The target is PTS sugar transporter subunit IIB from Actinomycetes.

Target sequence: MAATTGRENPVARWSSREPPGVALSKAEQILAALGGDANVVDLEPCITRLRVEVSDAQLVDEQALKASGAFGVVRSGRIVQVIVGPEADNLAAELDSLR

Starting minibinder sequence: SNKYYKVIAFIFLYKDGSERREKIDEILTLEQIIELGKRILRENPDIVLLTIELERGGREIFIDVFRKKGEVIVLYFEKVNQ

Predicted starting complex, target first:
Amino acid sequence: MAATTGRENPVARWSSREPPGVALSKAEQILAALGGDANVVDLEPCITRLRVEVSDAQLVDEQALKASGAFGVVRSGRIVQVIVGPEADNLAAELDSLR
Amino acid sequence: SNKYYKVIAFIFLYKDGSERREKIDEILTLEQIIELGKRILRENPDIVLLTIELERGGREIFIDVFRKKGEVIVLYFEKVNQ
Repeated sequence: MAATTGRENPVARWSSREPPGVALSKAEQILAALGGDANVVDLEPCITRLRVEVSDAQLVDEQALKASGAFGVVRSGRIVQVIVGPEADNLAAELDSLR
Repeated sequence: SNKYYKVIAFIFLYKDGSERREKIDEILTLEQIIELGKRILRENPDIVLLTIELERGGREIFIDVFRKKGEVIVLYFEKVNQ
């Protein structure tokens, strides 16, 4: 599709769209690293952390969390604590709006 | 020459996921606060994160102290919307 006309379609893309460098938001990256909305049972901010209960702890990608800007990740069973800094309240609200 | 901060509380996060808040209400220099936080982490292997809640000049300040790759890391955060 895109191969013949460059970009085509005024557009859709969607999809894609984007100028180079448009990336997922920090909240979007964190949600994906937690295994997506389907894996998140509960999420609450606490000072500098997100306290997240997940359905399947094996779906949580700790390296992806750190790549998304987390300063640390602490696990205990299905509870995952993601250290994010004092914007934790705002980030939790943004995460809630994605779910 | 030293700046003083009101230390409001310590918030401890433990390996088992539990946490505890201890009200402090003392005035210390930043150097004293950081040294105390590092000592707490060194002496208490069950603590995975110490958050120190400070106030100075009407601003909320948070210091997170934790271990990474064998080192004690100290992060200074200042909250701007008080």

All structures and outcomes here are computed predictions rather than laboratory measurements.

For the Gly17Tyr + Phe77Met mutant, the interface is predicted to bind worse than that of the starting design. Phe77, on binder strand 6, rests against the target's Thr48, Phe71, Gly85 and Pro86, while Gly17, on strand 2, only grazes the target. A flexible methionine may cover that patch less well than a flat ring, but the mutant cannot be placed reliably, and either swap could be responsible. The starting design remains the current lead.

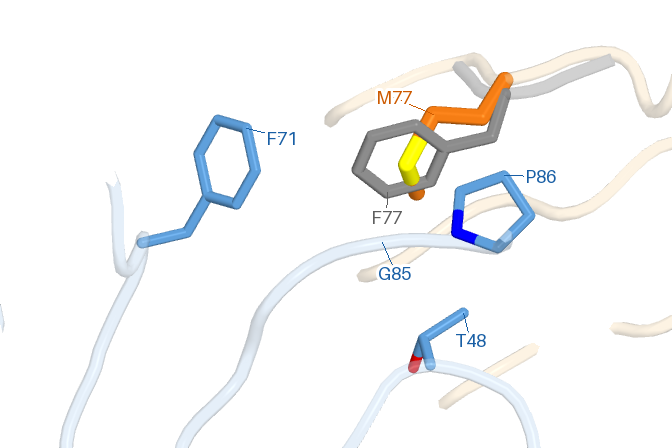
Phe77Met is overlaid on the earlier pose, with the old side chain gray, the new one orange, and target Thr48, Phe71, Gly85 and Pro86 blue. Only one of the repeated predictions is pictured each time, with dashes for its possible hydrogen bonds; some don't hold up in repeat predictions, and the text doesn't count them.

Were the binder to take on Phe62Val, the expected result would be essentially no change in binding. On strand 5, valine reaches the same target residues as the ring, Ile47 and Thr48, suggesting that a smaller hydrophobic group suffices. Elsewhere, the backbone of binder Gly17 gains a hydrogen bond to target Ser76, and binder Thr51 meets target Ile47. The swap is not adopted.

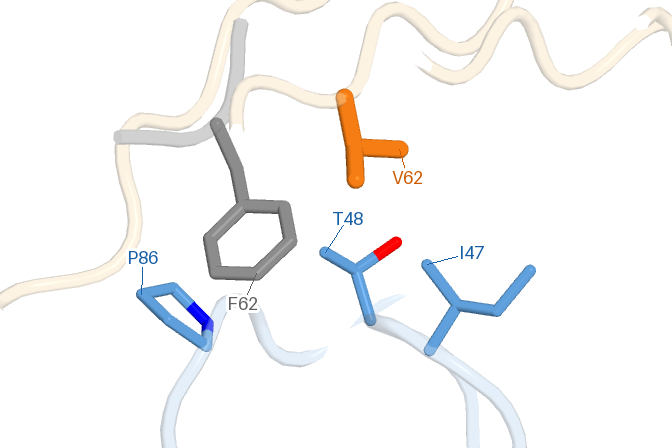
Phe62Val is shown with target Ile47, Thr48 and Pro86.

In this binder, Leu75Lys + Phe77Ile sharply reduces predicted binding. Both original strand 6 residues lean on target Phe71, and no dependable pose emerges without them. Putting a charge beside that ring while removing its aromatic partner plausibly spoils a hydrophobic cluster.

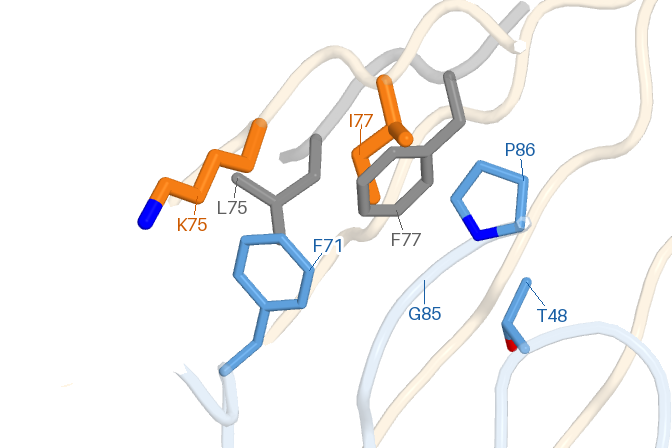
Leu75Lys + Phe77Ile is shown with target Thr48, Phe71, Gly85 and Pro86.

For the Asp64Ser mutant, computed affinity stays about level with the current lead. Asp64, on strand 5, both hydrogen bonds to target Thr48 and packs against it, whereas serine keeps only the hydrogen bond. The negative charge therefore seems dispensable, though aspartate stays.

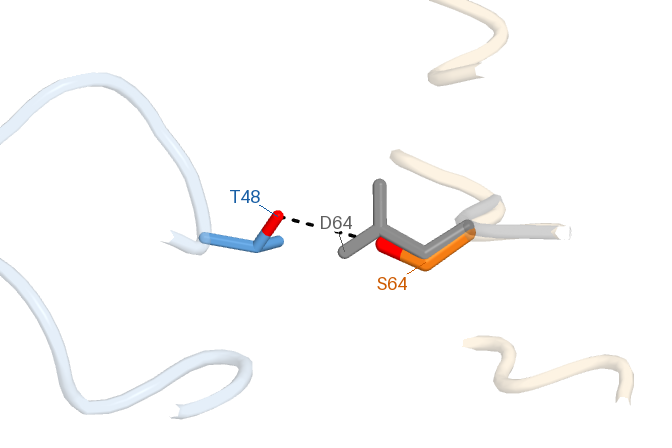
Asp64Ser appears beside target Thr48, with the old binder overlaid on the new pose.

With Gly17Thr + Phe66Gln, the modelled interface binds much as before. Thr17 settles against the target's Arg75, Ser76 and Ile79 and makes a backbone hydrogen bond to its Gln81. On strand 5, however, Gln66 only brushes target Phe71, where phenylalanine had packed. A gain may be cancelling a loss, and neither swap is kept.

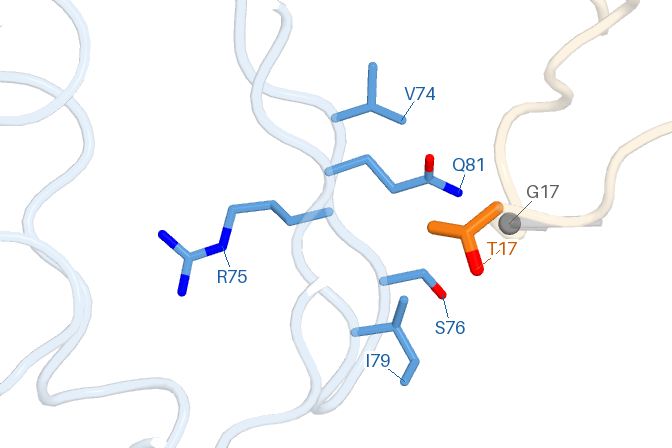
Gly17Thr appears with target Arg75, Ser76, Ile79 and Gln81, with the old binder overlaid on the new pose.

Were the binder to take on Leu13Pro + Lys79Glu, the predicted result would be weaker binding. Leu13, on strand 1, lies against target Gln81, and the binder's loop residue Lys79 just reaches target Asp89. The mutant's placement is uncertain. Proline could disturb the strand, since it lacks a backbone amide hydrogen, and glutamate could repel the aspartate.

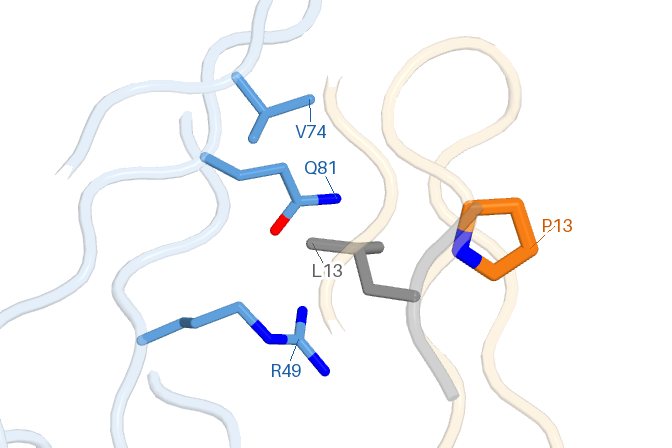
Leu13Pro is overlaid on the earlier pose near target Arg49, Val74 and Gln81.

Lys79Phe alone boosts predicted binding. Where lysine made only a glancing contact, phenylalanine lies against the target's Ile47, Thr48 and Pro86. The ring probably buries nonpolar surface there, extending the patch already covered by binder Phe77. This mutant becomes the current lead.

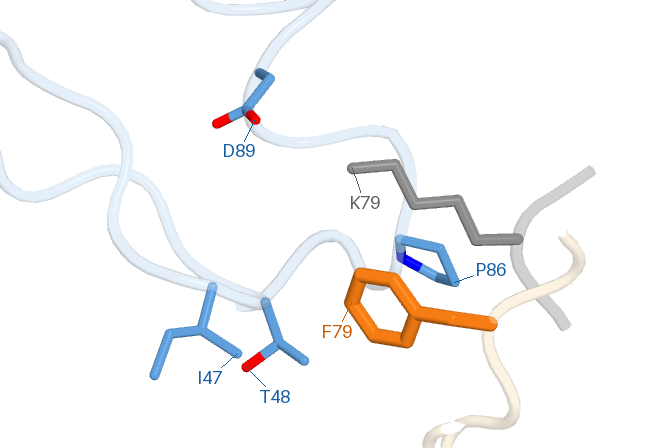
Lys79Phe is shown with target Ile47, Thr48, Pro86 and Asp89.

For the Phe62Leu mutant, predicted affinity falls steeply relative to the current lead. Binder Phe62 touches target Ile47, and the leucine version yields no trustworthy complex. Since valine was tolerated here earlier, neither smaller size nor loss of the ring is a sufficient reason, and the contacts leave the result unexplained.

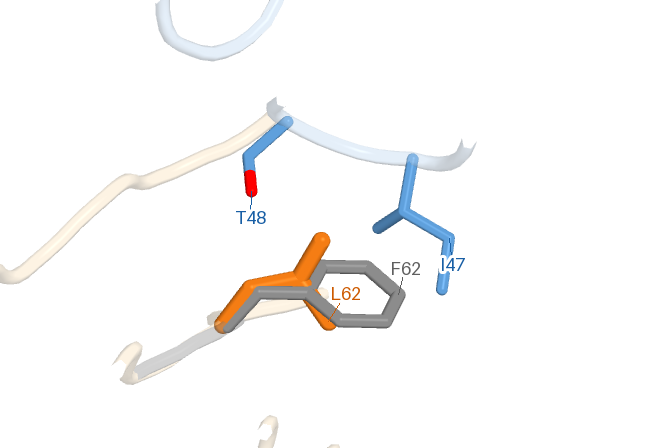
Phe62Leu is overlaid on the earlier pose beside target Ile47 and Thr48.

For Phe62His + Phe77Tyr, the interface is computed to bind far worse. Both swaps keep a ring but add polarity, one beside target Ile47 and the other in the patch around target Phe71, Ile83 and Pro86. Burying polar groups without partners could be costly, although there is no reliable pose to check this against.

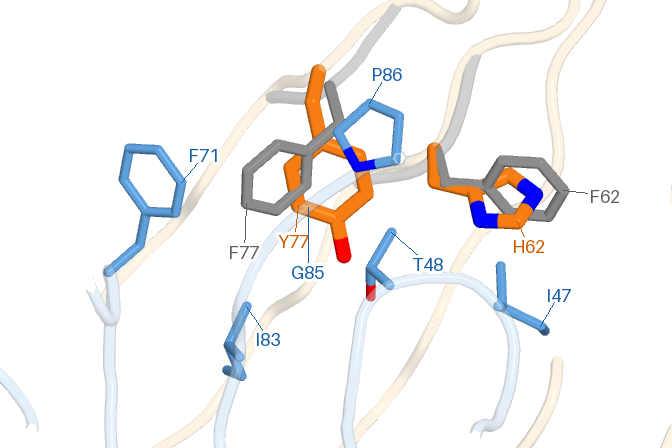
Phe62His + Phe77Tyr is overlaid on the earlier pose with target Ile47, Thr48, Phe71, Ile83 and Pro86.

Taking on Glu19Lys + Phe79Gly would bring a large predicted loss of binding. Glu19, on strand 2, forms a salt bridge with target Arg49, which lysine would be expected to repel. Glycine, meanwhile, removes the ring covering target Ile47, Thr48 and Pro86. The mutant finds no convincing position, and both swaps may contribute.

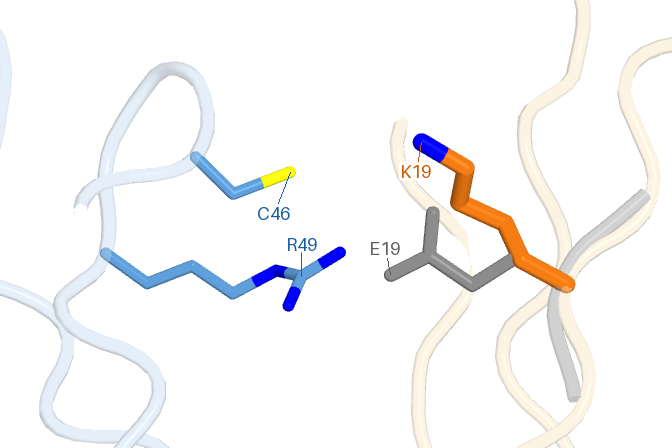
Glu19Lys is overlaid on the earlier pose near target Cys46 and Arg49.

In this binder, Glu19Lys + Glu78Leu greatly reduces modelled binding. Again the pose is unresolved, but this time binder Phe79 is intact, and Glu78, on strand 6, had only skimmed target Pro86. The charge reversal opposite target Arg49 is thus the likelier cause, though it is not tested alone.

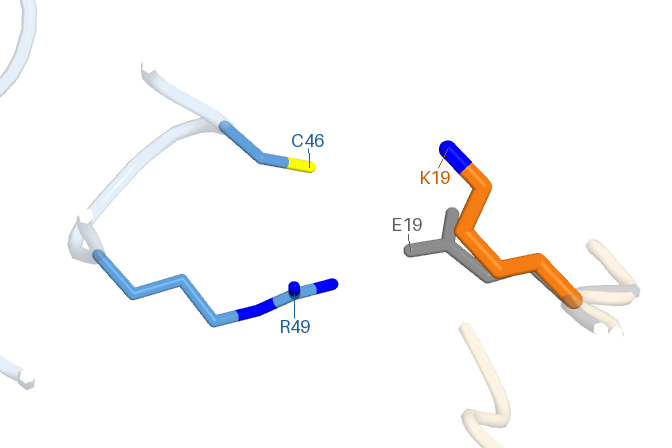
Glu19Lys from this mutant is laid onto the earlier pose with target Cys46 and Arg49.

For the Glu55Arg + Phe62Val mutant, predicted affinity rises. Position 55, on strand 4, has no lasting target contact before or after, while Val62 touches target Ile47 and Thr48 where the ring in the current lead reached only Ile47. Elsewhere, binder Glu19 adds a salt bridge to target Arg51, binder Glu53 meets target Ile47, and the backbone of binder Tyr14 hydrogen bonds to target Ser76. This suggests a small reseating of the sheet. Valine alone was neutral in an earlier background, so the credit belongs to the pair, and both swaps enter the current lead.

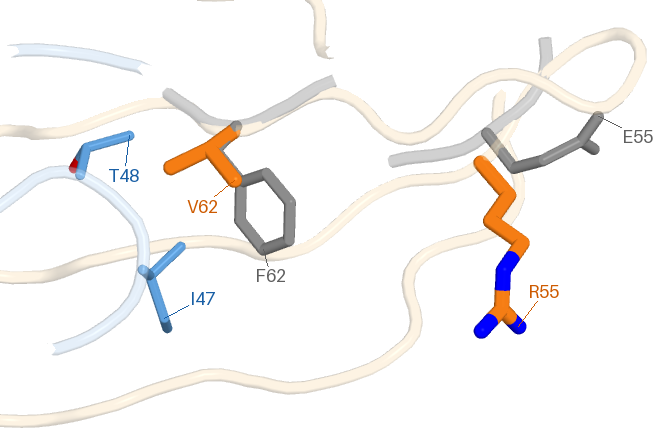
Glu55Arg + Phe62Val is shown with target Ile47 and Thr48.

With Ile11Trp + Phe77Pro, the interface is predicted to bind far worse. Ile11, on strand 1, normally contacts target Ile47, but the new contacts cannot be assigned with confidence. Proline removes the ring facing target Phe71 and Pro86 and may distort strand 6, so this pairing says little about tryptophan itself.

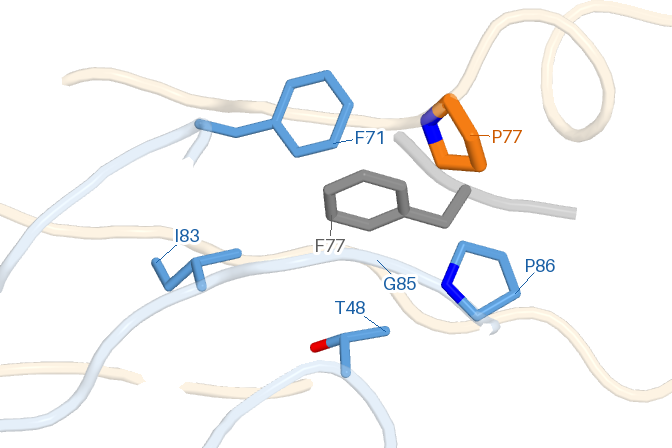
Phe77Pro is overlaid on the earlier pose with target Thr48, Phe71, Ile83, Gly85 and Pro86.

Were the binder to take on Ile11Val + Glu53Pro, a large loss of binding would be expected. Both original residues press on target Ile47. The shorter Val11 hardly reaches it, and Pro53, on strand 4, makes no stable target contact. New packing by binder Leu49 and Thr51 does not compensate. A looser hold on Ile47, a strand strained by proline, or both could explain this.

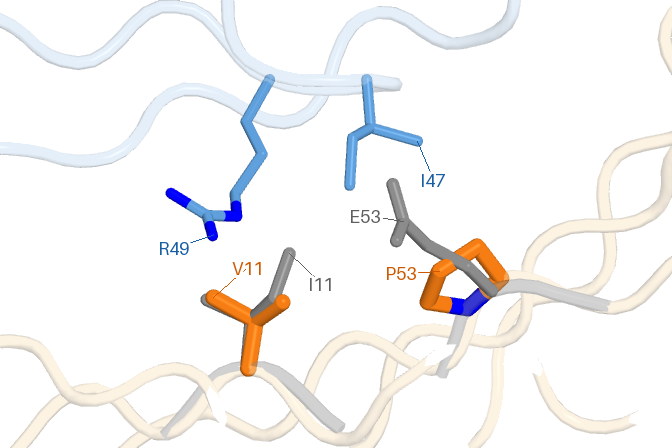
Ile11Val + Glu53Pro appears with target Ile47 and Arg49, with the old binder overlaid on the new pose.

Lys15Leu + Phe79Leu reduces computed binding. In a binder loop, Leu15 gains a backbone hydrogen bond to target Ser76, which lysine had only grazed. Leu79, however, keeps just target Pro86 and gives up Ile47 and Thr48. Being hydrophobic is apparently not enough at this position, where the breadth of the ring seems to matter.

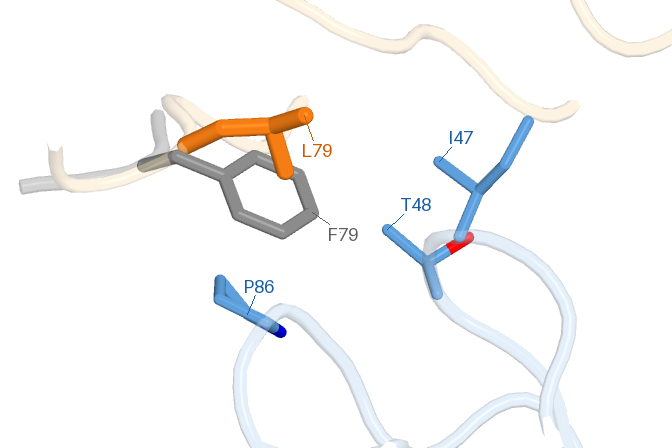
Phe79Leu is shown with target Ile47, Thr48 and Pro86.

For the Ile11Trp + Leu13Ser mutant, predicted affinity rises greatly over the current lead. Trp11 spans target Cys46 as well as Ile47, Ser13 replaces packing against target Gln81 with a hydrogen bond, and binder Thr51 gains contact with target Ile47. The large indole plausibly covers more nonpolar surface, while the small hydroxyl suits the glutamine's amide and may leave room for its bulky neighbour on strand 1. Neither effect is isolated, but the result points to proline as the likelier problem in Ile11Trp + Phe77Pro. Both new swaps are carried forward.

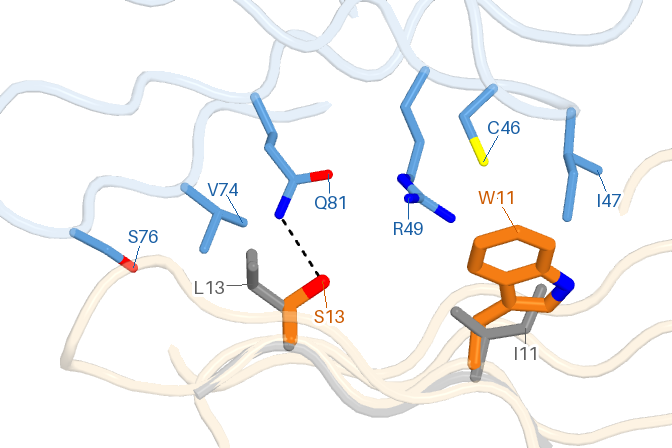
Ile11Trp + Leu13Ser is shown with target Cys46, Ile47, Arg49 and Gln81.

For Asp64Phe + Phe79His, the modelled interface binds far worse. Phe64 lies against target Thr48, Arg49 and Ile83 but cannot make aspartate's hydrogen bond to Thr48, and His79 holds none of the former ring's contacts. Binder Leu49 and Thr51 also lose their contacts with target Arg49, hinting that the added bulk displaces neighbours. Either swap could account for much of the loss.

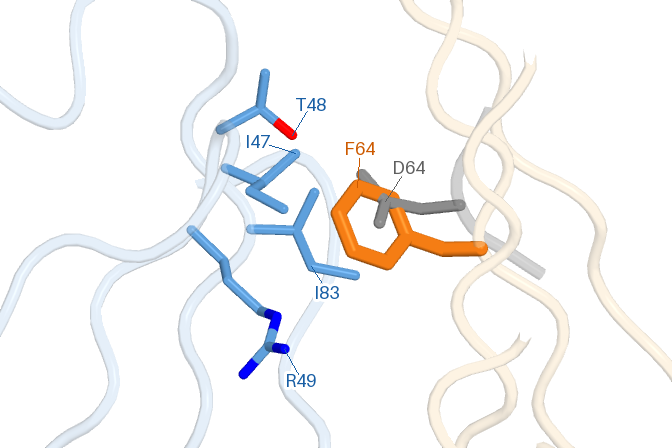
Asp64Phe is shown with target Ile47, Thr48, Arg49 and Ile83.

Were the binder to take on Phe66Met + Phe79Tyr, the prediction is weaker binding. Met66 touches target Val74 and Ile83, as phenylalanine did. Tyr79 keeps target Thr48 and Pro86 but trades packing against Ile47 for a hydrogen bond to its backbone. That trade may be unfavorable, or methionine may fit less snugly, and neither swap is kept.

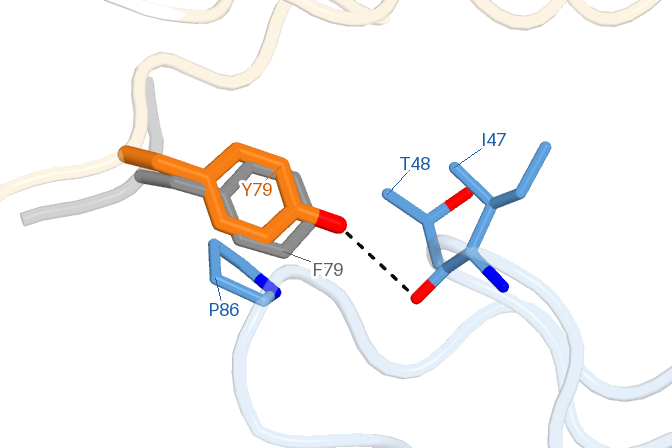
Phe79Tyr is shown with target Ile47, Thr48 and Pro86.

The best design overall carries Ile11Trp + Leu13Ser + Glu55Arg + Phe62Val + Lys79Phe and is predicted to bind far better than the start, with a confidently modelled interface.

Final sequence: SNKYYKVIAFWFSYKDGSERREKIDEILTLEQIIELGKRILRENPDIVLLTIELRRGGREIVIDVFRKKGEVIVLYFEFVNQ

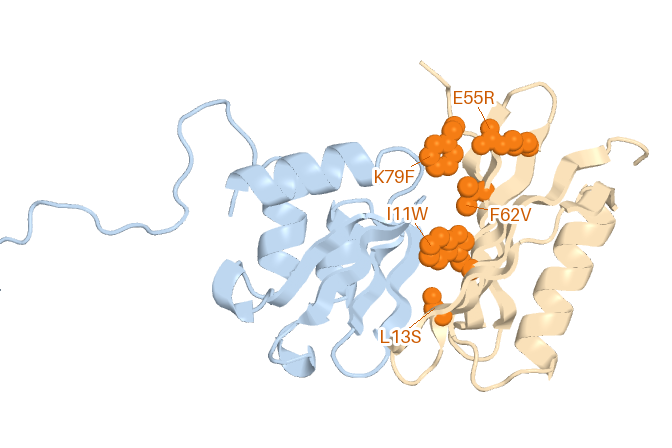
The final complex shows the target in pale blue and the binder in pale orange, with side chains that differ from the start as orange spheres.

The predictions favor a binder sheet that covers two adjoining, largely nonpolar areas of the target. Around target Ile47 and Thr48, they favor tryptophan at binder position 11, valine at 62 and phenylalanine at 79, supported by Thr51 and Glu53. Across target Phe71, Val74, Ile83 and Pro86, they favor the binder's hydrophobic Phe66, Leu75 and Phe77. Every mutant replacing Phe77 or Phe79 fares worse, although each also carries a second swap.

Polar side chains are favored where they have a partner: an acid at binder position 19 for target Arg49 and Arg51, serine at 13 for target Gln81, and a small hydrogen bonding residue at 64 for target Thr48. Binder Lys68 also pairs with target Glu62, though its contribution is untested. The predictions argue against proline in the binder's strands, positive charge at 19 or 75, leucine at 62, bulk at 64, and smaller or more polar substitutes for the rings at 77 and 79.